# Helical minibinders against a SnoaL-like protein

The target is a SnoaL-like domain-containing protein from Bacillales, and the sequence used may be a single domain of it. The binding site consists mainly of loops, together with nearby strand residues and the start of the chain.

Target sequence: MSTKGQFLREFNEAFVTGDMGFVAEHLTDDITWSMVGEQPVQGKEAFLEVMRSGGSETVLEVVISNIITHGVEAAVNGTMKMQDTSGKVTTYGFCDIYRFSGFKNGLIKELTSYLIRIGDKAIH

Starting minibinder, 78 residues: SEEKLARIRELERQIKKLEKEADVYSAEWAAAEKAGDKKEAKKVFDEAMVVLDEDEDLEDQLDETEEEVAEEEAAANQ

The two are predicted to dock like this:
Amino acid sequence: MSTKGQFLREFNEAFVTGDMGFVAEHLTDDITWSMVGEQPVQGKEAFLEVMRSGGSETVLEVVISNIITHGVEAAVNGTMKMQDTSGKVTTYGFCDIYRFSGFKNGLIKELTSYLIRIGDKAIH
Amino acid sequence: SEEKLARIRELERQIKKLEKEADVYSAEWAAAEKAGDKKEAKKVFDEAMVVLDEDEDLEDQLDETEEEVAEEEAAANQ
């Protein structure tokens, strides 16, 4: 079965594997990515550039705790491990809020990310 | 079995019909949102949710039936 929940698992896995093609296929051209506390990223090209360059950190692992879907929106929370340019790995708690362009076959139009550092001790 | 294959085709037909209905609701919802018509947007949203729930149920049934056929084919190839 293909569901929005199954899609969201696959979408998050694409960040870990670096599958830029899969990610690009599922964003609207005018997507807004709001990383709360930072400047929004506007547009698909900018989104993919942030993903490709890794910003200051690269995603190593995503563990999803909950997926909640309703209509054109979804929420995904869990933990992720990110590695900086020095090789240091930090664990974060995250919550991502998705808004799609349609009910069944929509693309991601808005993504709002909350990211909170949990600490290095949980990594070990 | 032929009965399970016929069921798969009927489920696929029904799912395709519901997906077309969902696409229509998506267009209506987007238009209502653009117009700022909150009452119409909510009405369309609520109607679309009925279609989405039915579609998900049929997709579950399709997956179950396809798994049964795959198991039958695997057993036949031993």

All structures and outcomes are computed, so every statement about binding is a prediction from a modeled interface and not a measurement.

Two binder helices meet the site. They surround target Phe103 with largely nonpolar side chains and form salt bridges to target Arg99 and Lys104. Each mutant carries substitutions in the binder and is compared with the current lead from which it is made, initially the starting design.

## The aromatic cluster and its charged flanks

The first mutant has glutamine in place of Glu28, which makes no lasting target contact, and phenylalanine in place of Trp29, which lies against target Val72, Arg99 and Phe103. Predicted affinity increases, and this becomes the current lead. Phe29 keeps the contacts with target Val72 and Phe103, while Gln28 stays off the interface. The smaller ring may fit better, although neither change is tested alone.

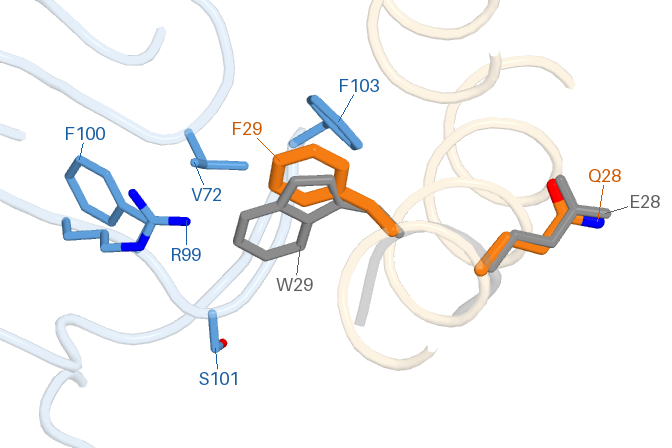
Phenylalanine in place of Trp29 and glutamine in place of Glu28, with old side chains gray, new ones orange and target residues, including Val72, Arg99 and Phe103, blue. Each close-up shows one of several predicted models, with close polar atoms joined by dashes; the text follows the consensus of the predictions, so the two can differ.

The next mutant puts aspartate in place of Glu19, phenylalanine in place of Glu33 and leucine in place of Glu59. Glu19 rests against target Lys104, while Glu33 and Glu59 pair with target Arg99 and Lys104, respectively. It ranks far worse and has no reliable pose. Removing two salt bridges together is a plausible cause.

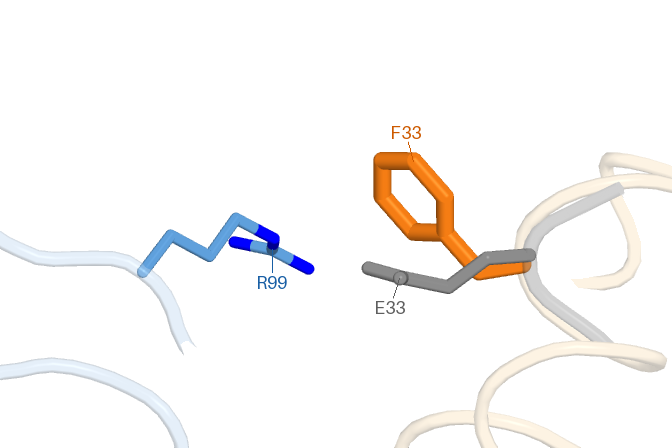
Phenylalanine in place of Glu33, overlaid on the earlier pose beside target Arg99.

Arginine in place of Ala22, which grazes target Phe103 and Lys104, comes with aspartate in place of Glu33 and asparagine in place of Asp55, the partners of target Arg99 and Lys104. The predicted loss is large, and the binder cannot be placed with confidence. Added positive charge near the target lysine may compound the weakening of both salt bridges.

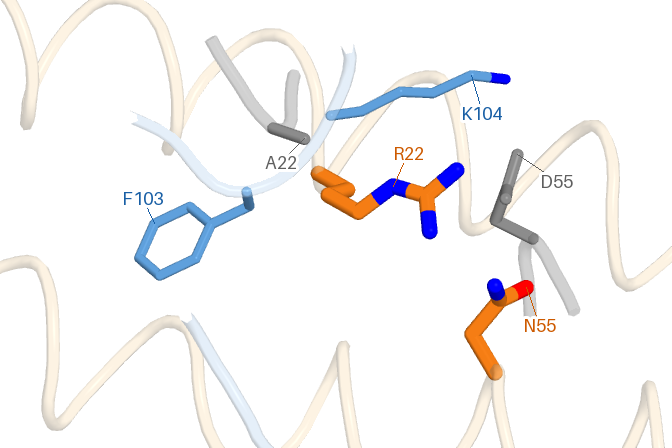
Arginine in place of Ala22 and asparagine in place of Asp55, near target Phe103 and Lys104.

## The second helix and the neighboring strand

Binder Phe45 covers target His70, Gly71 and Phe103, and binder Glu59 pairs with target Lys104. With valine in place of Phe45 and aspartate in place of Glu59, the design ranks worse. Val45 reaches only target Phe103, Asp59 moves to target Met1, and binder Ser26 leaves target Gly102. Binder Ala22, Asp23 and Val44 gain contacts with target Lys104, Asn105 and Phe103, respectively, but these apparently do not offset the shorter side chains.

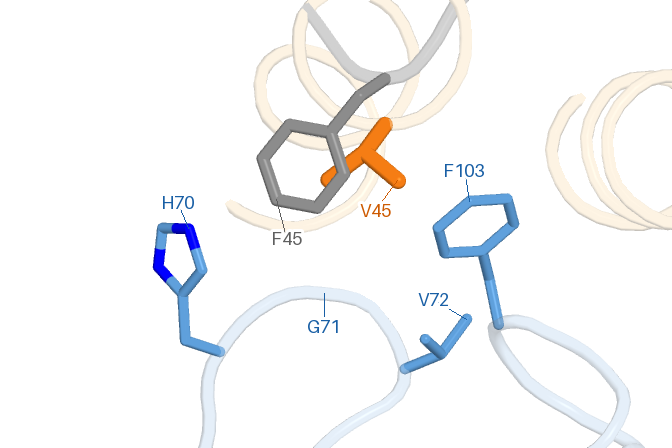
Valine in place of Phe45, with target His70, Gly71, Val72 and Phe103.

Another mutant combines asparagine in place of Phe45, isoleucine in place of Ala48 and alanine in place of Met49. The first two original residues contact target Phe103, while Met49 brushes target His70 and Gly71. The predicted effect is negative. In a shifted pose, Asn45 hydrogen-bonds to target Glu73 and the backbone of target His70 and Val72, Ile48 meets target Gly71 and Val72, and Ala49 meets target His70. Binder Tyr25 and Phe29 both lose target Phe103, which may outweigh the new polar contacts.

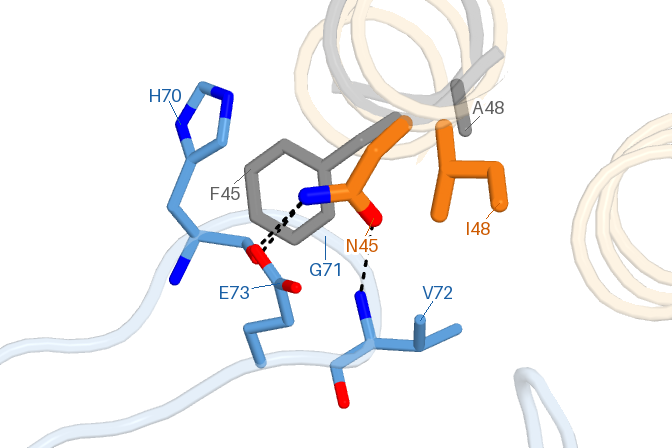
Asparagine in place of Phe45 and isoleucine in place of Ala48, with the old binder overlaid on the new pose near target His70 to Glu73.

## Around the target's Phe103 loop

Leucine in place of Phe29, which contacts target Val72 and Phe103, is paired with lysine in place of Glu59, a partner of target Lys104. Predicted affinity decreases sharply, and no dependable pose emerges. Lost aromatic packing and repulsion between the lysines could both contribute.

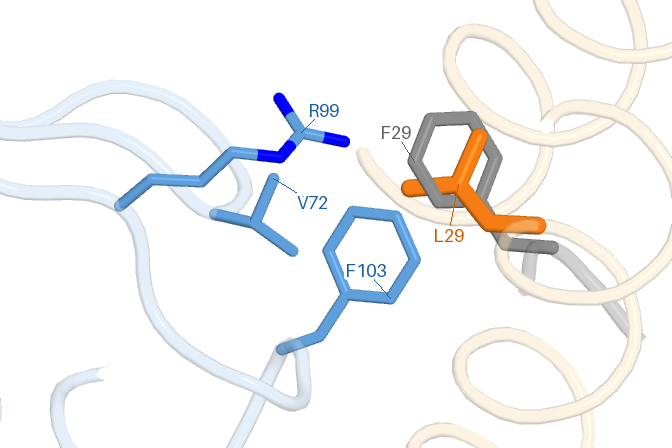
Leucine in place of Phe29, beside target Val72, Arg99 and Phe103.

Binder Tyr25 and Ala48 lie against target Phe103, and binder Ser26 hydrogen-bonds to its backbone. Phenylalanine in place of Tyr25, asparagine in place of Ser26 and methionine in place of Ala48 are together predicted to impair binding severely. The pose is uncertain, but the larger side chains at 26 and 48 may crowd the loop.

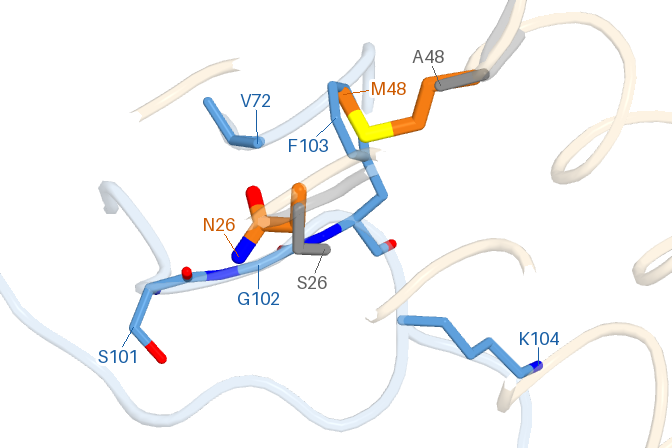
Asparagine in place of Ser26 and methionine in place of Ala48, overlaid on the earlier pose near target Val72 and Ser101 to Lys104.

The following mutant has arginine in place of Glu19, tyrosine in place of Asp23 and glutamate in place of Ala48. Glu19 touches target Lys104, Ala48 touches target Phe103, and Asp23 has no regular partner. It ranks far worse, without a trustworthy pose. A positive charge beside the lysine and a carboxylate against the aromatic ring are both plausible liabilities.

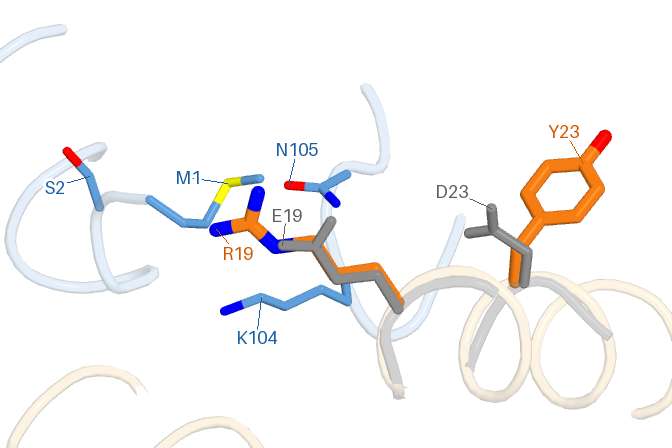
Arginine in place of Glu19 and tyrosine in place of Asp23, overlaid on the earlier pose near target Met1, Ser2, Lys104 and Asn105.

Isoleucine in place of Ala48, next to target Phe103, is then tested alone. The result is a large predicted loss, with the pose unresolved. The alanine methyl probably leaves room for the target ring that a branched side chain would take up. The earlier mutant with Ile48 accommodates it in a shifted pose, with two neighbors made smaller.

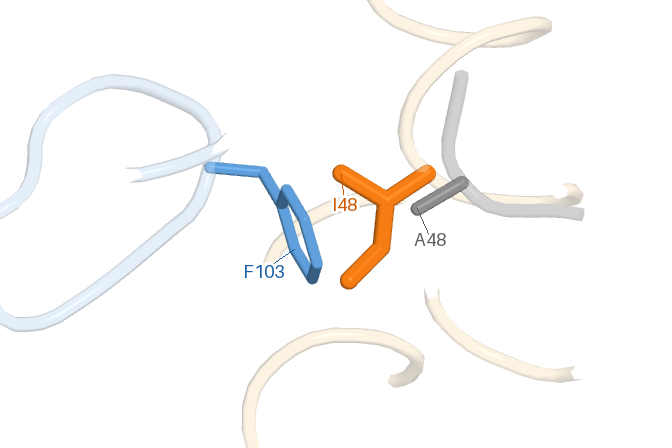
Isoleucine in place of Ala48, overlaid on the earlier pose beside target Phe103.

## The salt bridges and adjacent packing

Leucine in place of Asp55 changes a residue that forms a salt bridge with target Lys104. Predicted affinity is about the same, and the current lead is retained. Leu55 lies against the lysine, so nonpolar contact with its long side chain may compensate for the missing charge pair.

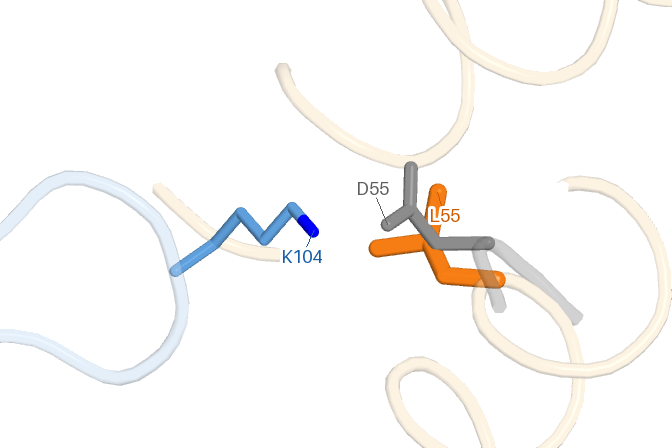
Leucine in place of Asp55, beside target Lys104.

Leucine in place of Asp55 returns with valine in place of Glu59, also paired with target Lys104, and leucine in place of Phe45, which spans target His70, Gly71 and Phe103. The predicted effect is strongly negative, and the binder has no well-defined position. Since Leu55 alone is tolerated, the cost probably comes from losing the ring, losing both acids at once, or both.

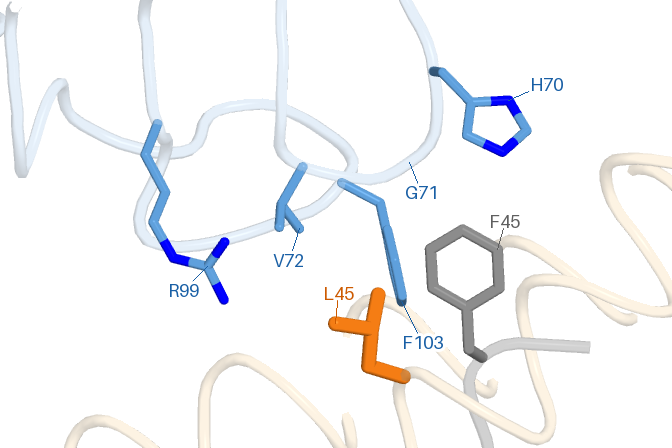
Leucine in place of Phe45, with target His70, Gly71, Val72, Arg99 and Phe103.

With only isoleucine in place of Glu59, a salt-bridge partner of target Lys104, the design ranks about level with the current lead and is not carried forward. Ile59 only skims the lysine. This bridge seems dispensable while binder Asp55 remains.

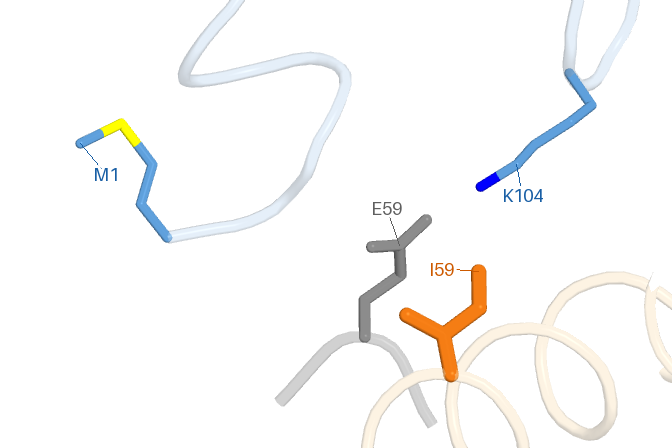
Isoleucine in place of Glu59, near target Met1 and Lys104.

## The face of the first helix

Tyrosines in place of Glu19 and Ala22, both near target Lys104, accompany tryptophan in place of Phe29, which contacts target Val72 and Phe103. This mutant ranks far worse, and its contacts cannot be assigned reliably. Tryptophan is compatible with the starting pose, so crowding by the tyrosines may account for much of the loss.

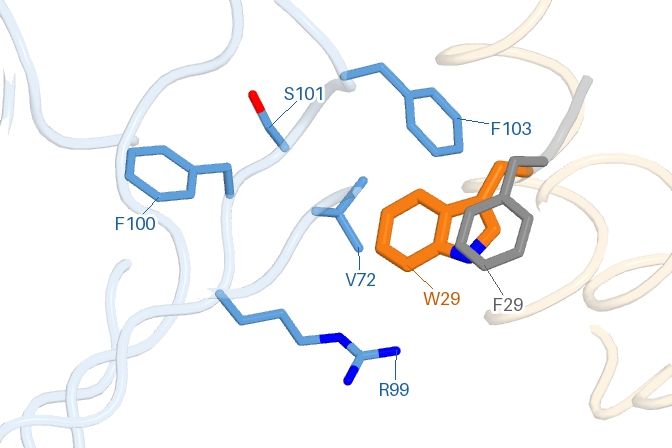
Tryptophan in place of Phe29, with target Val72, Arg99 and Phe103.

Binder Ser26 touches target Gly102 and bonds to the backbone of target Phe103, while binder Glu33 pairs with target Arg99. Leucine in place of Ser26 with methionine in place of Glu33 gives a large predicted loss. No credible pose is found, perhaps because neither new side chain can make the original polar interaction.

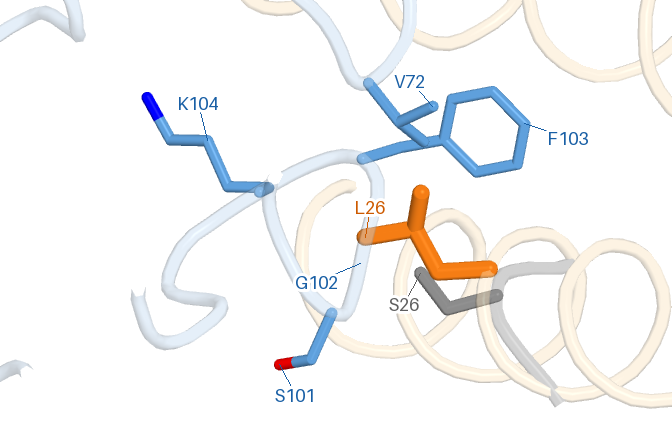
Leucine in place of Ser26, overlaid on the earlier pose near target Val72 and Ser101 to Lys104.

## The surroundings of target Lys104

Valine in place of Asp55, which pairs with target Lys104, is predicted to impair binding. Val55 makes only glancing contact with the lysine. Unlike leucine, it seems too short to replace the salt bridge with useful packing.

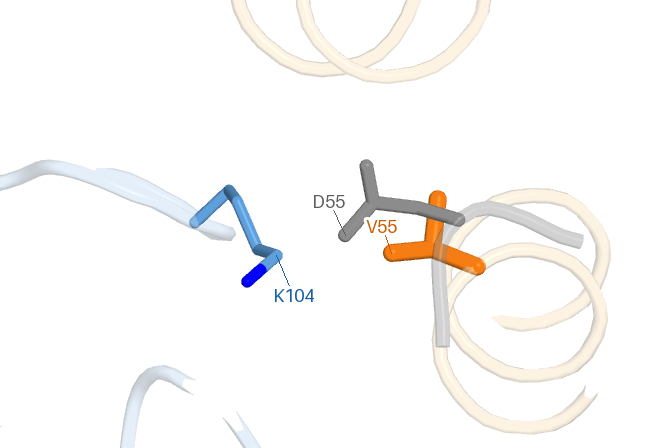
Valine in place of Asp55, beside target Lys104.

Asparagine in place of Asp23, glutamate in place of Asp53 and lysine in place of Glu66 change residues that have no persistent target contact. The mutant ranks better and becomes the current lead, carrying all three substitutions. Asn23 lightly touches target Lys104 and the other two stay off the interface, so the contacts do not explain the predicted gain.

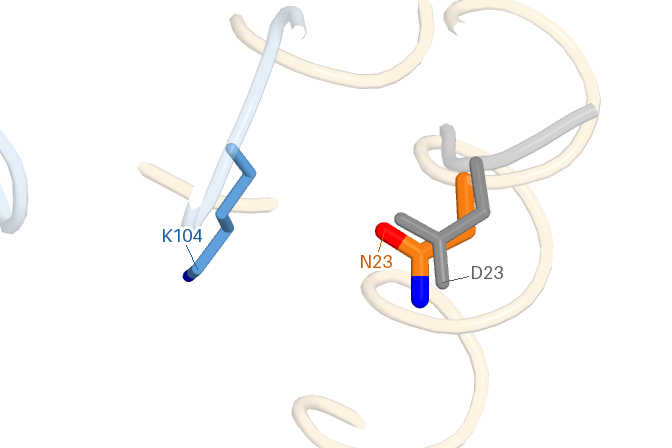
Asparagine in place of Asp23, near target Lys104.

On this background, aspartate in place of Glu33 and asparagine in place of Asp55 alter the partners of target Arg99 and Lys104. Predicted affinity decreases greatly, leaving no reliable pose. The pair is thus unfavorable even without binder Arg22, probably because shortening one acid and neutralizing the other weakens both flanks.

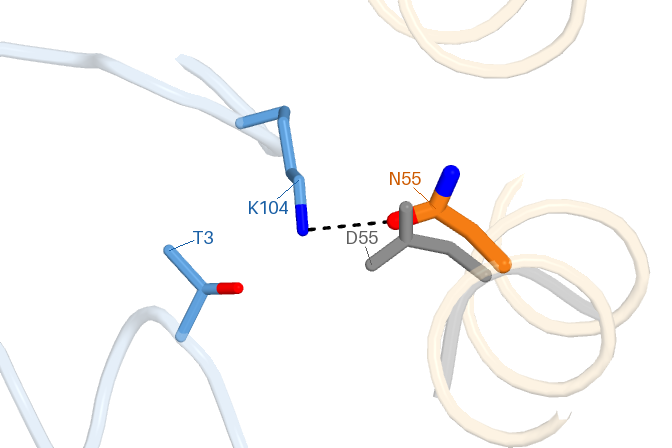
Asparagine in place of Asp55, with target Thr3 and Lys104.

Leucine in place of Ala22 enlarges a side chain that only grazes target Phe103 and Lys104. The predicted gain is large, and the mutant becomes the current lead. Leu22 sits against target Lys104, although binder Leu52 loses contact with target Phe103. Leucine probably covers the hydrocarbon part of the lysine without the charge of arginine or the bulk of tyrosine, both tried here only in combinations.

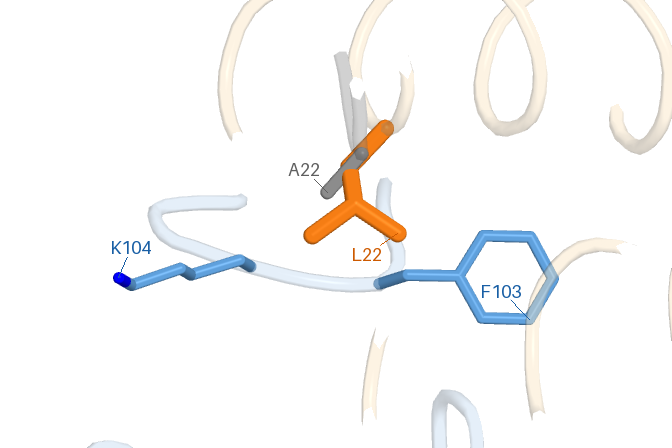
Leucine in place of Ala22, beside target Phe103 and Lys104.

## The whole interface

The Leu22 mutant is the best design overall and ranks far better than the start, with a confidently modeled interface. It carries Leu22, Asn23, Gln28, Phe29, Glu53 and Lys66.

Final sequence: SEEKLARIRELERQIKKLEKELNVYSAQFAAAEKAGDKKEAKKVFDEAMVVLEEDEDLEDQLDETKEEVAEEEAAANQ

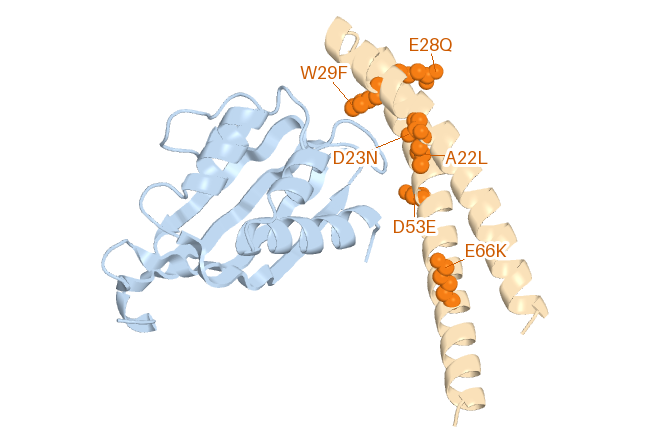
The final complex, with the target pale blue, the binder pale orange and side chains that differ from the start as orange spheres.

The predictions favor a binder that encloses target Phe103 with aromatic side chains at 25, 29 and 45 and a small alanine at 48. They also favor keeping binder Ser26 for its hydrogen bond to the loop backbone and binder Glu33 for its reach to target Arg99. Of these positions, only 48 is tested alone.

Around target Lys104, the preferred binder combines leucine at 22 with acids at 19, 55 and 59. Leucine at 55 or isoleucine at 59 is tolerated singly, whereas valine at 55 brings a predicted loss. The predictions argue against adding bulk at 48, and against combinations that remove the rings at 29 or 45, enlarge Ser26, add positive charge near the target lysine or weaken several salt bridges at once.